User: One glutamate on the helix near the end of this target looks like the centre of the site, a negative charge with greasy and aromatic neighbours. The target is a TSCPD domain-containing protein from Desulfuromonadales, and the binder is a nanobody. What does this surface want from a binder? Here are the two chains I'm starting from.

Target sequence: MTKSPRQRKLTGATYEISTGCGCVYVTCNDQDGQLFEVFAKLGKSGGCGSAIMEGLGRSISIGLRSGVDPADLVKTLQGIQCHRPPSCVDAVAKAVLEHVYSVEK

Starting nanobody: QVQLQESGGGLVQPGGSLRLSCAASGSISDPFAMGWYRQAPGKQREPVAISFSSGTTNYAEPVKGRFTISRDNAQNKVYLQMNSLKPEDTAVYYCWLLGLYTFENSWGQGTQVTVSS

Structure prediction before any mutation:
């Protein structure tokens, strides 16, 4: 698989999701009517959690651009637990799932 | 297993209104989404209105401003208020539920809506 080229302008939505560690902001961008990239950000900046969320978003985006089915990503990420549920990873899965089923993209 | 039963369909004149109801029963804990799809003769089933567990509601462009989805979580019901109906809205309307952890679709039997003079 090779990574699809990115257009300079994309459209999408950002989802705010409450977690045990605060809000997570998940941006889902589309290209050609398909989910193309995901960015994930904690409301609190500068910590290791923020770096991990950025890494997760980048890894998901590479997968999507390489033809990975978003449904497979959701199945892998949803329900992952942490000490203060819902976890930030589960939040990303739910944002992706809502975006995939949204009719107002 | 979740069972969905629609009601409220019927024949109505253009410009009229109908309210569809859907009762969900069975093993329902936390659906990720509930909503309405429709299928006109000779066409593919298409989404109409979706209510997500986040509280977000979405509407297909042809029905935006005319249809309103609402939920009664205490009674496990979802409603579709359809106003300013047009002949193009004629279809079988299906209640739909997406399970939170199974990602499985559940469908009702459908209720006919006919908009005709």
């Amino acid at each position: 698989m090779t990574k699809s080229p990115r257009q300079r302008k994309l459209t999408g939505a950002t989802y705010e999701i409450s977690t045990g560690c605060g809000c997570v902001y998940v941006t889902c961008n589309d290209q050609d009517g398909q989910l193309f990239e995901v960015f994930a950000k904690l409301g609190k900046s500068g910590g290791c959690g923020s770096a991990i969320m950025e890494g997760l978003g980048r890894s998901i985006s590479i997968g999507l651009r390489s033809g990975v089915d978003p449904a497979d990503l959701v199945k892998t990420l949803q329900g992952i637990q942490c000490h203060r549920p819902p976890s930030c990873v589960d939040a990303v899965a739910k944002a992706v799932l809502e975006h995939v089923y949204s009719v107002e993209k | 297993q979740v069972q969905l039963q629609e009601s409220g369909g019927g024949l109505v004149q253009p410009g009229g209104s109908l309210r569809l109801s859907c009762a969900a029963s069975g093993s329902i804990s936390d659906p990720f989404a509930m909503g309405w799809y429709r299928q006109a003769p000779g066409k593919q089933r298409e989404p109409v209105a979706i209510s997500f567990s986040s509280g977000t509601t979405n509407y297909a462009e042809p029905v935006k401003g005319r249809f309103t989805i609402s939920r009664d979580n205490a009674q496990n019901k979802v409603y579709l208020q359809m106003n300013s109906l047009k002949p193009e809205d004629t279809a079988v309307y299906y209640c739909w539920l997406l399970g939170l952890y199974t990602f499985e679709n559940s469908w009702g039997q459908g209720t006919q809506v006919t908009v005709s003079s």

Expert: That glutamate is Glu98 of the target, numbering each chain straight along the sequence shown. In the starting model, the binder's Phe32, Phe52, Ser54 and Thr56 all meet it. Around it lie the target's Lys94, Leu97 and Tyr101, with Val74 and Lys75 to one side and the loop Ser102 to Glu104 to the other. The structures and the binding outcomes here are all computed estimates, and only experiments could confirm them.

User: Then take that nanobody as the template. The first variant is Phe52Met + Phe103Gln, one mutation in CDR2 and one in CDR3. How does it do?

Expert: It is predicted to bind much more weakly, so the template stays. Phe52 lies against the target's Glu98, Tyr101 and Ser102, while Phe103 covers Val74, Lys75, Gln78 and Leu97. With both replaced, the model can't settle on a reliable complex. Losing two aromatic side chains at once probably costs too much nonpolar contact, though the pair can't say which loss matters more.

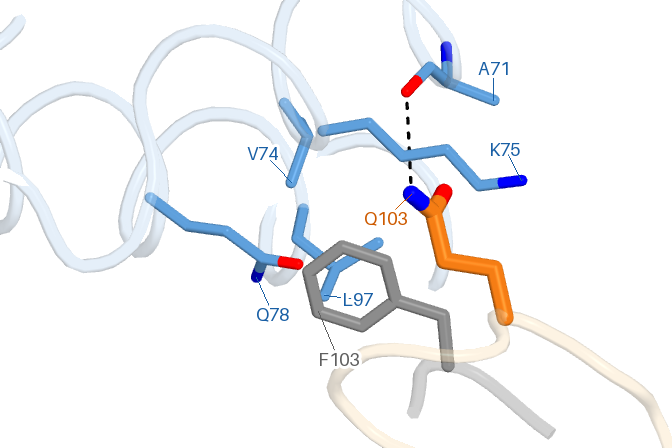
Phe103Gln, with the old side chain in gray, the new one in orange and the target's Ala71, Val74, Lys75, Gln78 and Leu97 in blue. Dashes in these pictures mark polar contacts in a single prediction; the text follows the consensus of the predictions, so the two can differ.

User: What about Phe32Leu in CDR1 together with Tyr59Val at the end of CDR2?

Expert: Predicted affinity is far lower, and the template is unchanged. Phe32 rests on the target's Lys94, Leu97 and Glu98. Tyr59 reaches Glu104 through its backbone, not its side chain. No trustworthy placement comes out for the variant, so its contacts can't be read. Leucine is smaller than phenylalanine and has no ring, which may leave the Leu97 area poorly covered.

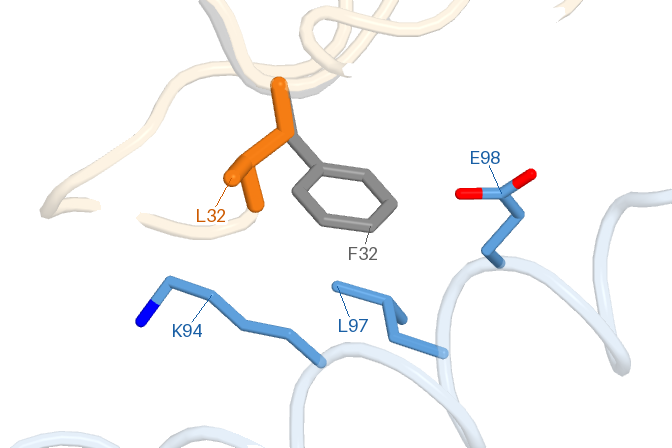
Phe32Leu, laid onto the earlier design's pose, beside the target's Lys94, Leu97 and Glu98.

User: Suppose the ring at 32 is kept: Phe32Tyr + Tyr59Trp.

Expert: This variant comes out far behind in the prediction, and the template holds. Again the modelled complex is unreliable. Tyrosine keeps the ring but adds a polar hydroxyl, which may be unwelcome where Phe32 meets Leu97. Tryptophan at 59 could equally be at fault, as the two mutations aren't separated.

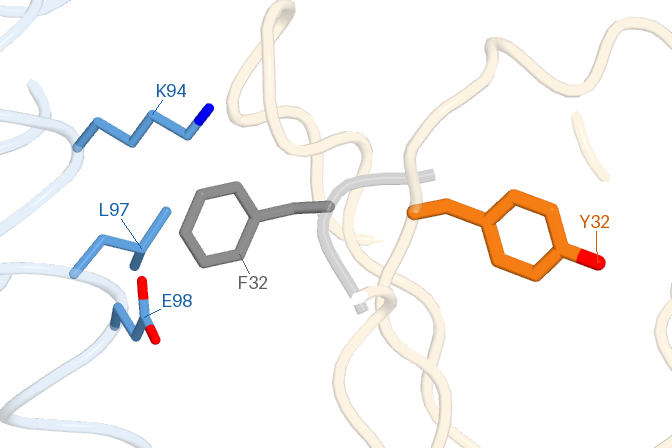
Phe32Tyr, with the target's Lys94, Leu97 and Glu98.

User: Moving to CDR3, how does Tyr101Asp + Phe103Leu compare?

Expert: Predicted affinity is higher, and this variant becomes the template. Leu103 keeps the contacts Phe103 had with the target's Val74, Lys75 and Leu97, giving up only Gln78. Asp101, like Tyr101 before it, just brushes Gln78. Leucine is still nonpolar, which suits Val74 and Leu97, but contacts this similar don't explain the gain or show which mutation brings it.

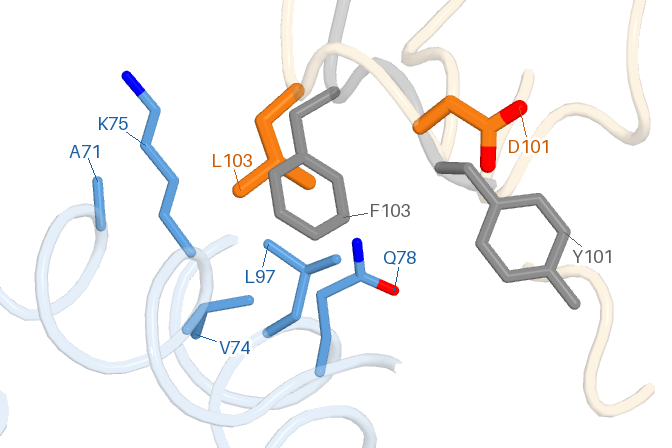
Tyr101Asp and Phe103Leu, near the target's Ala71, Val74, Lys75, Gln78 and Leu97.

User: On that new template, what happens with Ile50Tyr in CDR2 plus Leu103Gln in CDR3?

Expert: It is predicted to bind more weakly, so the template with Leu103 remains. Tyr50 keeps Ile50's contact with the target's Val103 and adds Tyr101. Gln103 gains a side-chain hydrogen bond to the backbone of Ala71 and still touches Val74 and Leu97, but leaves Lys75. A polar side chain beside valine and leucine probably gives back more than its hydrogen bond earns.

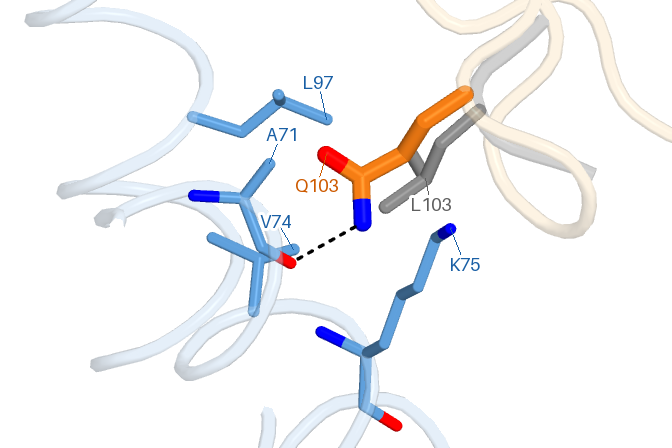
Leu103Gln, with the target's Ala71, Val74, Lys75 and Leu97.

User: And Thr102Val + Leu103Pro, side by side in CDR3?

Expert: Predicted affinity falls sharply, and the template stands. Thr102 only grazes the target's Lys75, whereas Leu103 covers Val74, Lys75 and Leu97. The variant has no dependable pose. Proline restricts the backbone and has a smaller side chain than leucine, so it may upset the loop, although Val102 changes along with it.

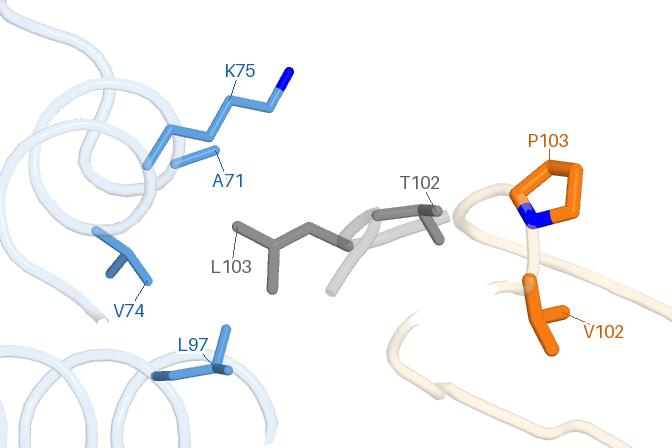
Thr102Val and Leu103Pro, laid onto the earlier design's pose, near the target's Ala71, Val74, Lys75 and Leu97.

User: Back to CDR1 with a flexible nonpolar side chain: Phe32Met + Tyr59Thr.

Expert: Much weaker binding is predicted, and nothing is carried forward. Phe32 still spans Lys94, Leu97 and Glu98 in the template, and Tyr59 still bonds to Glu104 through its backbone. With this pair the model loses confidence in the complex. Methionine is nonpolar but not aromatic, so the missing ring is a plausible reason, with Thr59 as a possible contributor.

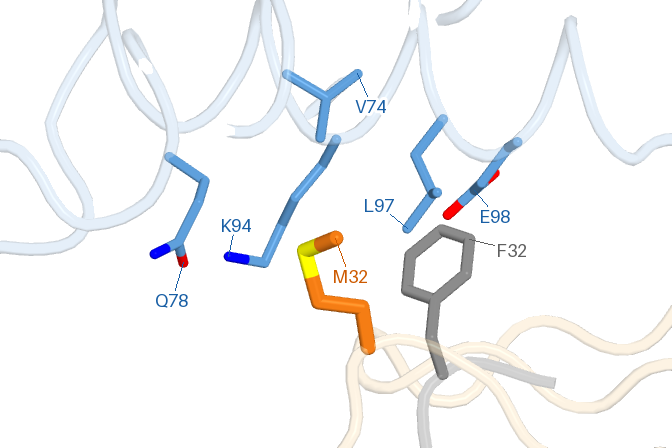
Phe32Met, with the target's Val74, Gln78, Lys94, Leu97 and Glu98.

User: Next, Thr57Tyr in CDR2 and Leu100Asn in CDR3.

Expert: The variant falls far behind in the prediction, leaving the template as it was. Thr57 makes only slight contact with the target's Glu104, and Leu100 only slight contact with Gln78, Lys94 and Leu97. The variant's own pose can't be trusted. Asparagine is more polar than leucine and may suit Leu97 less, but such light contacts don't account for so large a drop.

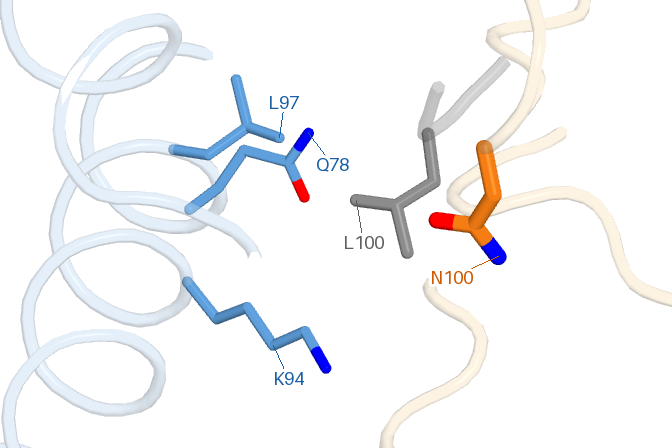
Leu100Asn, laid onto the earlier design's pose, beside the target's Gln78, Lys94 and Leu97.

User: Try a positive charge at 100 instead, with Phe32Leu: how does Phe32Leu + Leu100Lys fare?

Expert: Predicted affinity is much lower; the template doesn't change. Here the contacts can be read. Leu32 holds on to the target's Leu97 but loses Lys94 and Glu98, which fits a side chain smaller than phenylalanine. Lys100 makes a backbone hydrogen bond to Gln78. Elsewhere, Asn58 loses its bond to the backbone of Val103, and Leu103 comes away from Leu97.

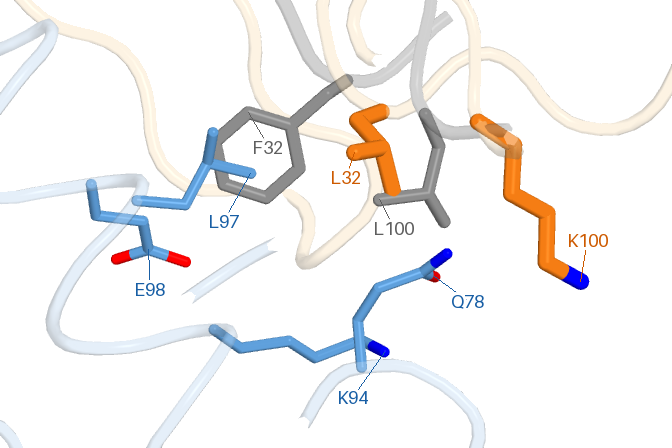
Phe32Leu and Leu100Lys, with the target's Gln78, Lys94, Leu97 and Glu98.

User: How about isoleucine twice, Phe52Ile in CDR2 and Leu98Ile in CDR3?

Expert: It is predicted to bind far more weakly, and the template is kept. Phe52 sits against Glu98, Tyr101 and Ser102 of the target, and Leu98 against Leu97 and Tyr101. Both mutations stay nonpolar, yet the complex is no longer modelled with confidence. Isoleucine can't offer Tyr101 an aromatic ring as Phe52 does, which may be part of the cost. Leu98Ile may matter too.

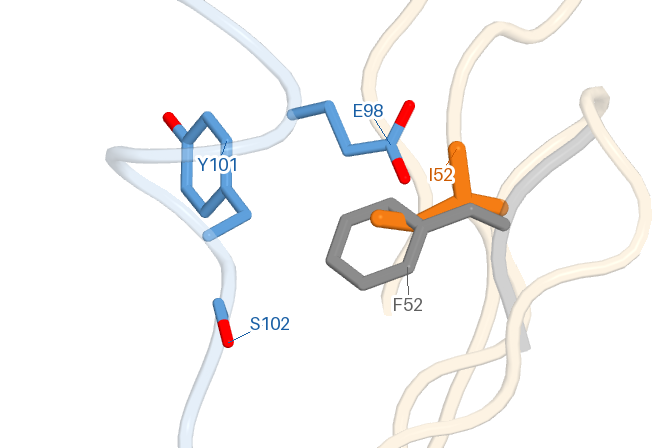
Phe52Ile, with the target's Glu98, Tyr101 and Ser102.

User: And arginine twice: Phe32Arg + Leu98Arg?

Expert: This one comes out behind in the prediction, so the template survives. Arg32 forms a salt bridge with the target's Asp90 and still touches Lys94 and Leu97, but no longer Glu98. Arg98 keeps Leu98's contacts with Leu97 and Tyr101, and Ile50 now reaches Tyr101. Against that, Lys64 loses its salt bridge with Glu104, and Leu103 loses Val74 and Leu97. One new charge pair probably doesn't repay those losses.

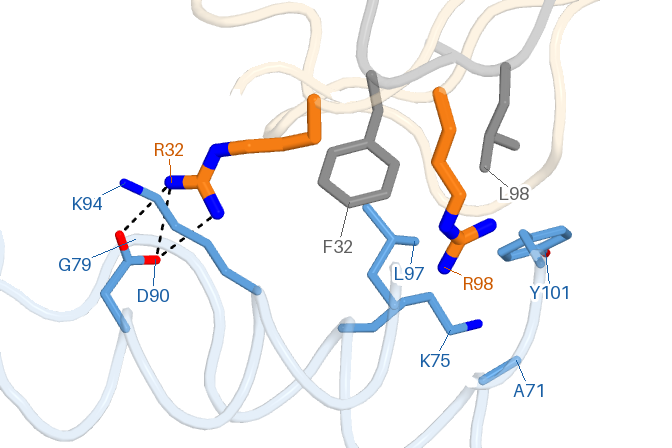
Phe32Arg and Leu98Arg, near the target's Ala71, Lys75, Gly79, Asp90, Lys94, Leu97 and Tyr101.

User: Now larger aromatics: Phe52Trp in CDR2 with Leu100Phe in CDR3.

Expert: Predicted affinity drops, and the template remains. Trp52 keeps Glu98 and Tyr101 but gives up Ser102. Phe100 gains broad contact with the target's Gln78, Asp90, Ala93, Lys94 and Leu97, plus a backbone hydrogen bond to Gln78. Meanwhile Ser54 and Thr56 both lose their hydrogen bonds to Glu98, and Asn58 loses the backbone of Val103. Tryptophan's extra bulk may be disturbing its CDR2 neighbours.

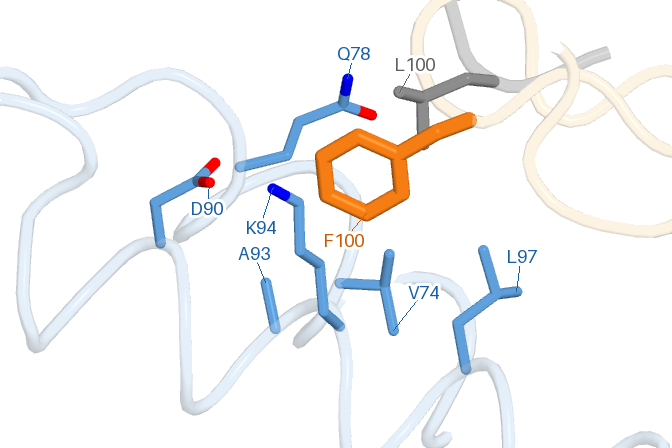
Leu100Phe, with the target's Val74, Gln78, Asp90, Ala93, Lys94 and Leu97.

User: Keep Leu100Phe but pair it with Tyr59Arg. Where does that land?

Expert: Level with the template in predicted affinity, so the template isn't replaced. Arg59 makes the same backbone hydrogen bond to Glu104 that Tyr59 does. Phe100 again spreads over Gln78, Asp90, Ala93, Lys94 and Leu97, and the contacts don't explain why this brings no gain. Since Phe100 is tolerated here, Trp52 becomes the likelier culprit in the previous variant, though that isn't proven.

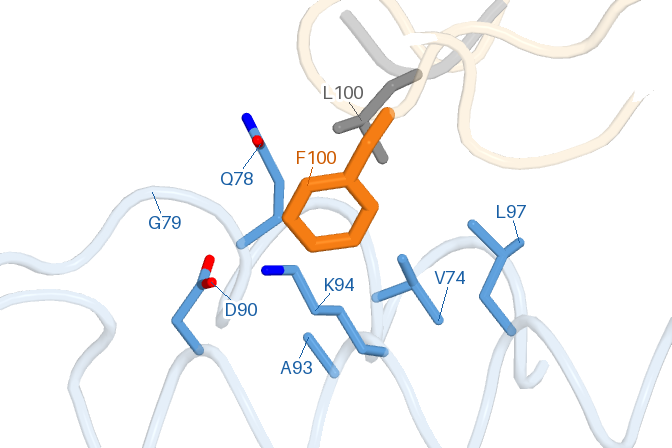
Leu100Phe, with the target's Val74, Gln78, Gly79, Asp90, Ala93, Lys94 and Leu97.

User: What if CDR1 goes small and polar while CDR2 gains a charge: Phe32Ser + Thr56Lys?

Expert: Far weaker binding is predicted, and the template stays put. Ser32 has only faint contact with the target's Gln78 and Leu97, likely because it is too small to replace phenylalanine. Lys56 rests against Glu98, but Thr56's hydrogen bond is gone. Leu100 gains a backbone bond to Gln78, while Asn58 loses the backbone of Val103, and Leu98 and Leu103 both lose Leu97.

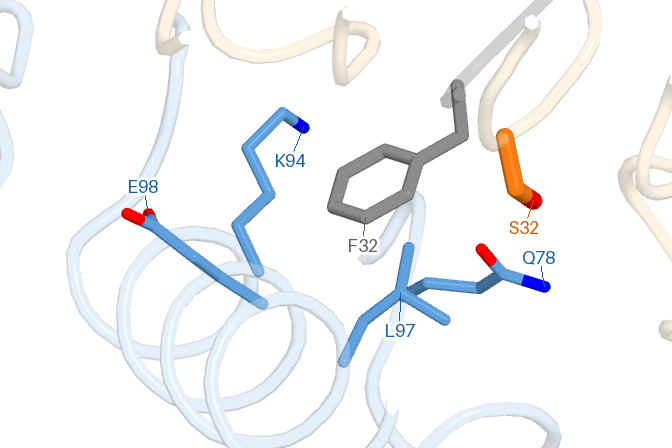
Phe32Ser, with the target's Gln78, Lys94, Leu97 and Glu98.

User: Staying in CDR2, consider Ser54Thr + Thr56Arg.

Expert: The variant is predicted to bind more tightly, and it becomes the new template. Thr54 keeps Ser54's hydrogen bond to the target's Glu98 and adds contact with Ile17. Arg56 replaces Thr56's hydrogen bond to Glu98 with a salt bridge, and its side chain also bonds to the backbone of Glu16. Opposite charges at 56 and Glu98 offer a likely reason, but the share of each mutation is unknown.

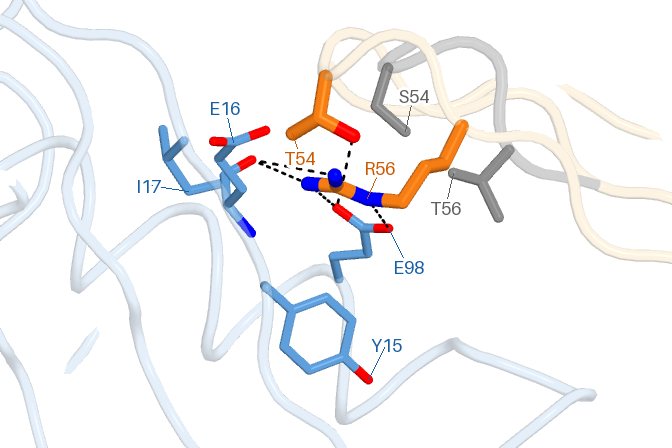
Ser54Thr and Thr56Arg, near the target's Tyr15, Glu16, Ile17 and Glu98.

User: From that template, what does Thr54Ser + Thr57Ile do?

Expert: Predicted affinity goes down, so Thr54 and Thr57 are retained. Ser54 still bonds to Glu98 but no longer touches Ile17, as might be expected once threonine's methyl group is gone. Arg56 also loses its bond to the backbone of Glu16. Ile57, like Thr57, has only marginal contact with Glu104, so its part in the result is unclear.

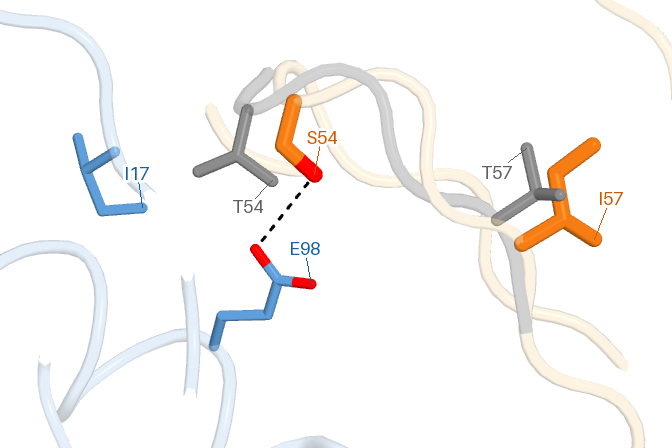
Thr54Ser and Thr57Ile, with the target's Ile17 and Glu98.

User: So which design stands at the end, and what should I take from it?

Expert: The best is the template carrying Ser54Thr, Thr56Arg, Tyr101Asp and Phe103Leu, with a predicted affinity far above the starting nanobody's.

Final nanobody: QVQLQESGGGLVQPGGSLRLSCAASGSISDPFAMGWYRQAPGKQREPVAISFSTGRTNYAEPVKGRFTISRDNAQNKVYLQMNSLKPEDTAVYYCWLLGLDTLENSWGQGTQVTVSS

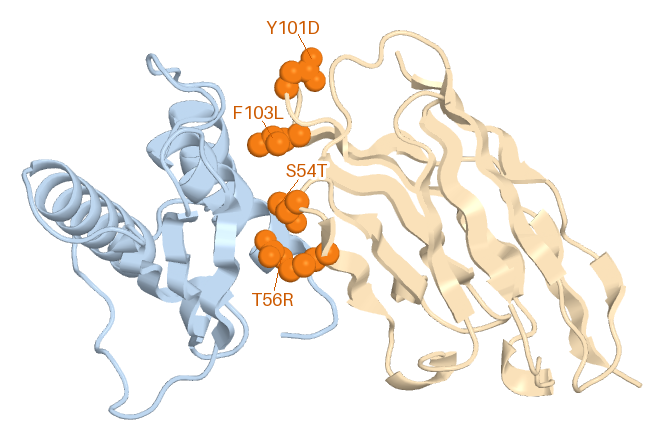
The whole final complex, target in pale blue and binder in pale orange, with the side chains that differ from the start shown as orange spheres.

For this target, the predictions favor nonpolar side chains around the helix and a positive charge facing Glu98. At 32, keep phenylalanine: leucine, methionine, tyrosine, serine and arginine all come out behind, though always alongside a second mutation. At 52, phenylalanine is also favored over methionine, isoleucine and tryptophan, with the same caution.

In CDR3, leucine at 103 suits Val74, Lys75 and Leu97, while variants with glutamine or proline there fare worse. Leucine at 98 is the safer choice over isoleucine or arginine. Asp101 arrives together with Leu103, so its own value is unknown.

In CDR2, threonine at 54 and arginine at 56 work as a pair on Ile17, Glu16 and Glu98. Asn58 holds the Ser102 to Glu104 loop through hydrogen bonds and contacts, and Trp96 lies against Tyr101; neither is mutated here, so keeping them is only prudent.

Positions 59 and 100 look more forgiving, since arginine and phenylalanine there together cost nothing in the prediction. What to avoid is trading the nonpolar contacts at 32 or 103 for polar ones, even when a new hydrogen bond or salt bridge appears in return.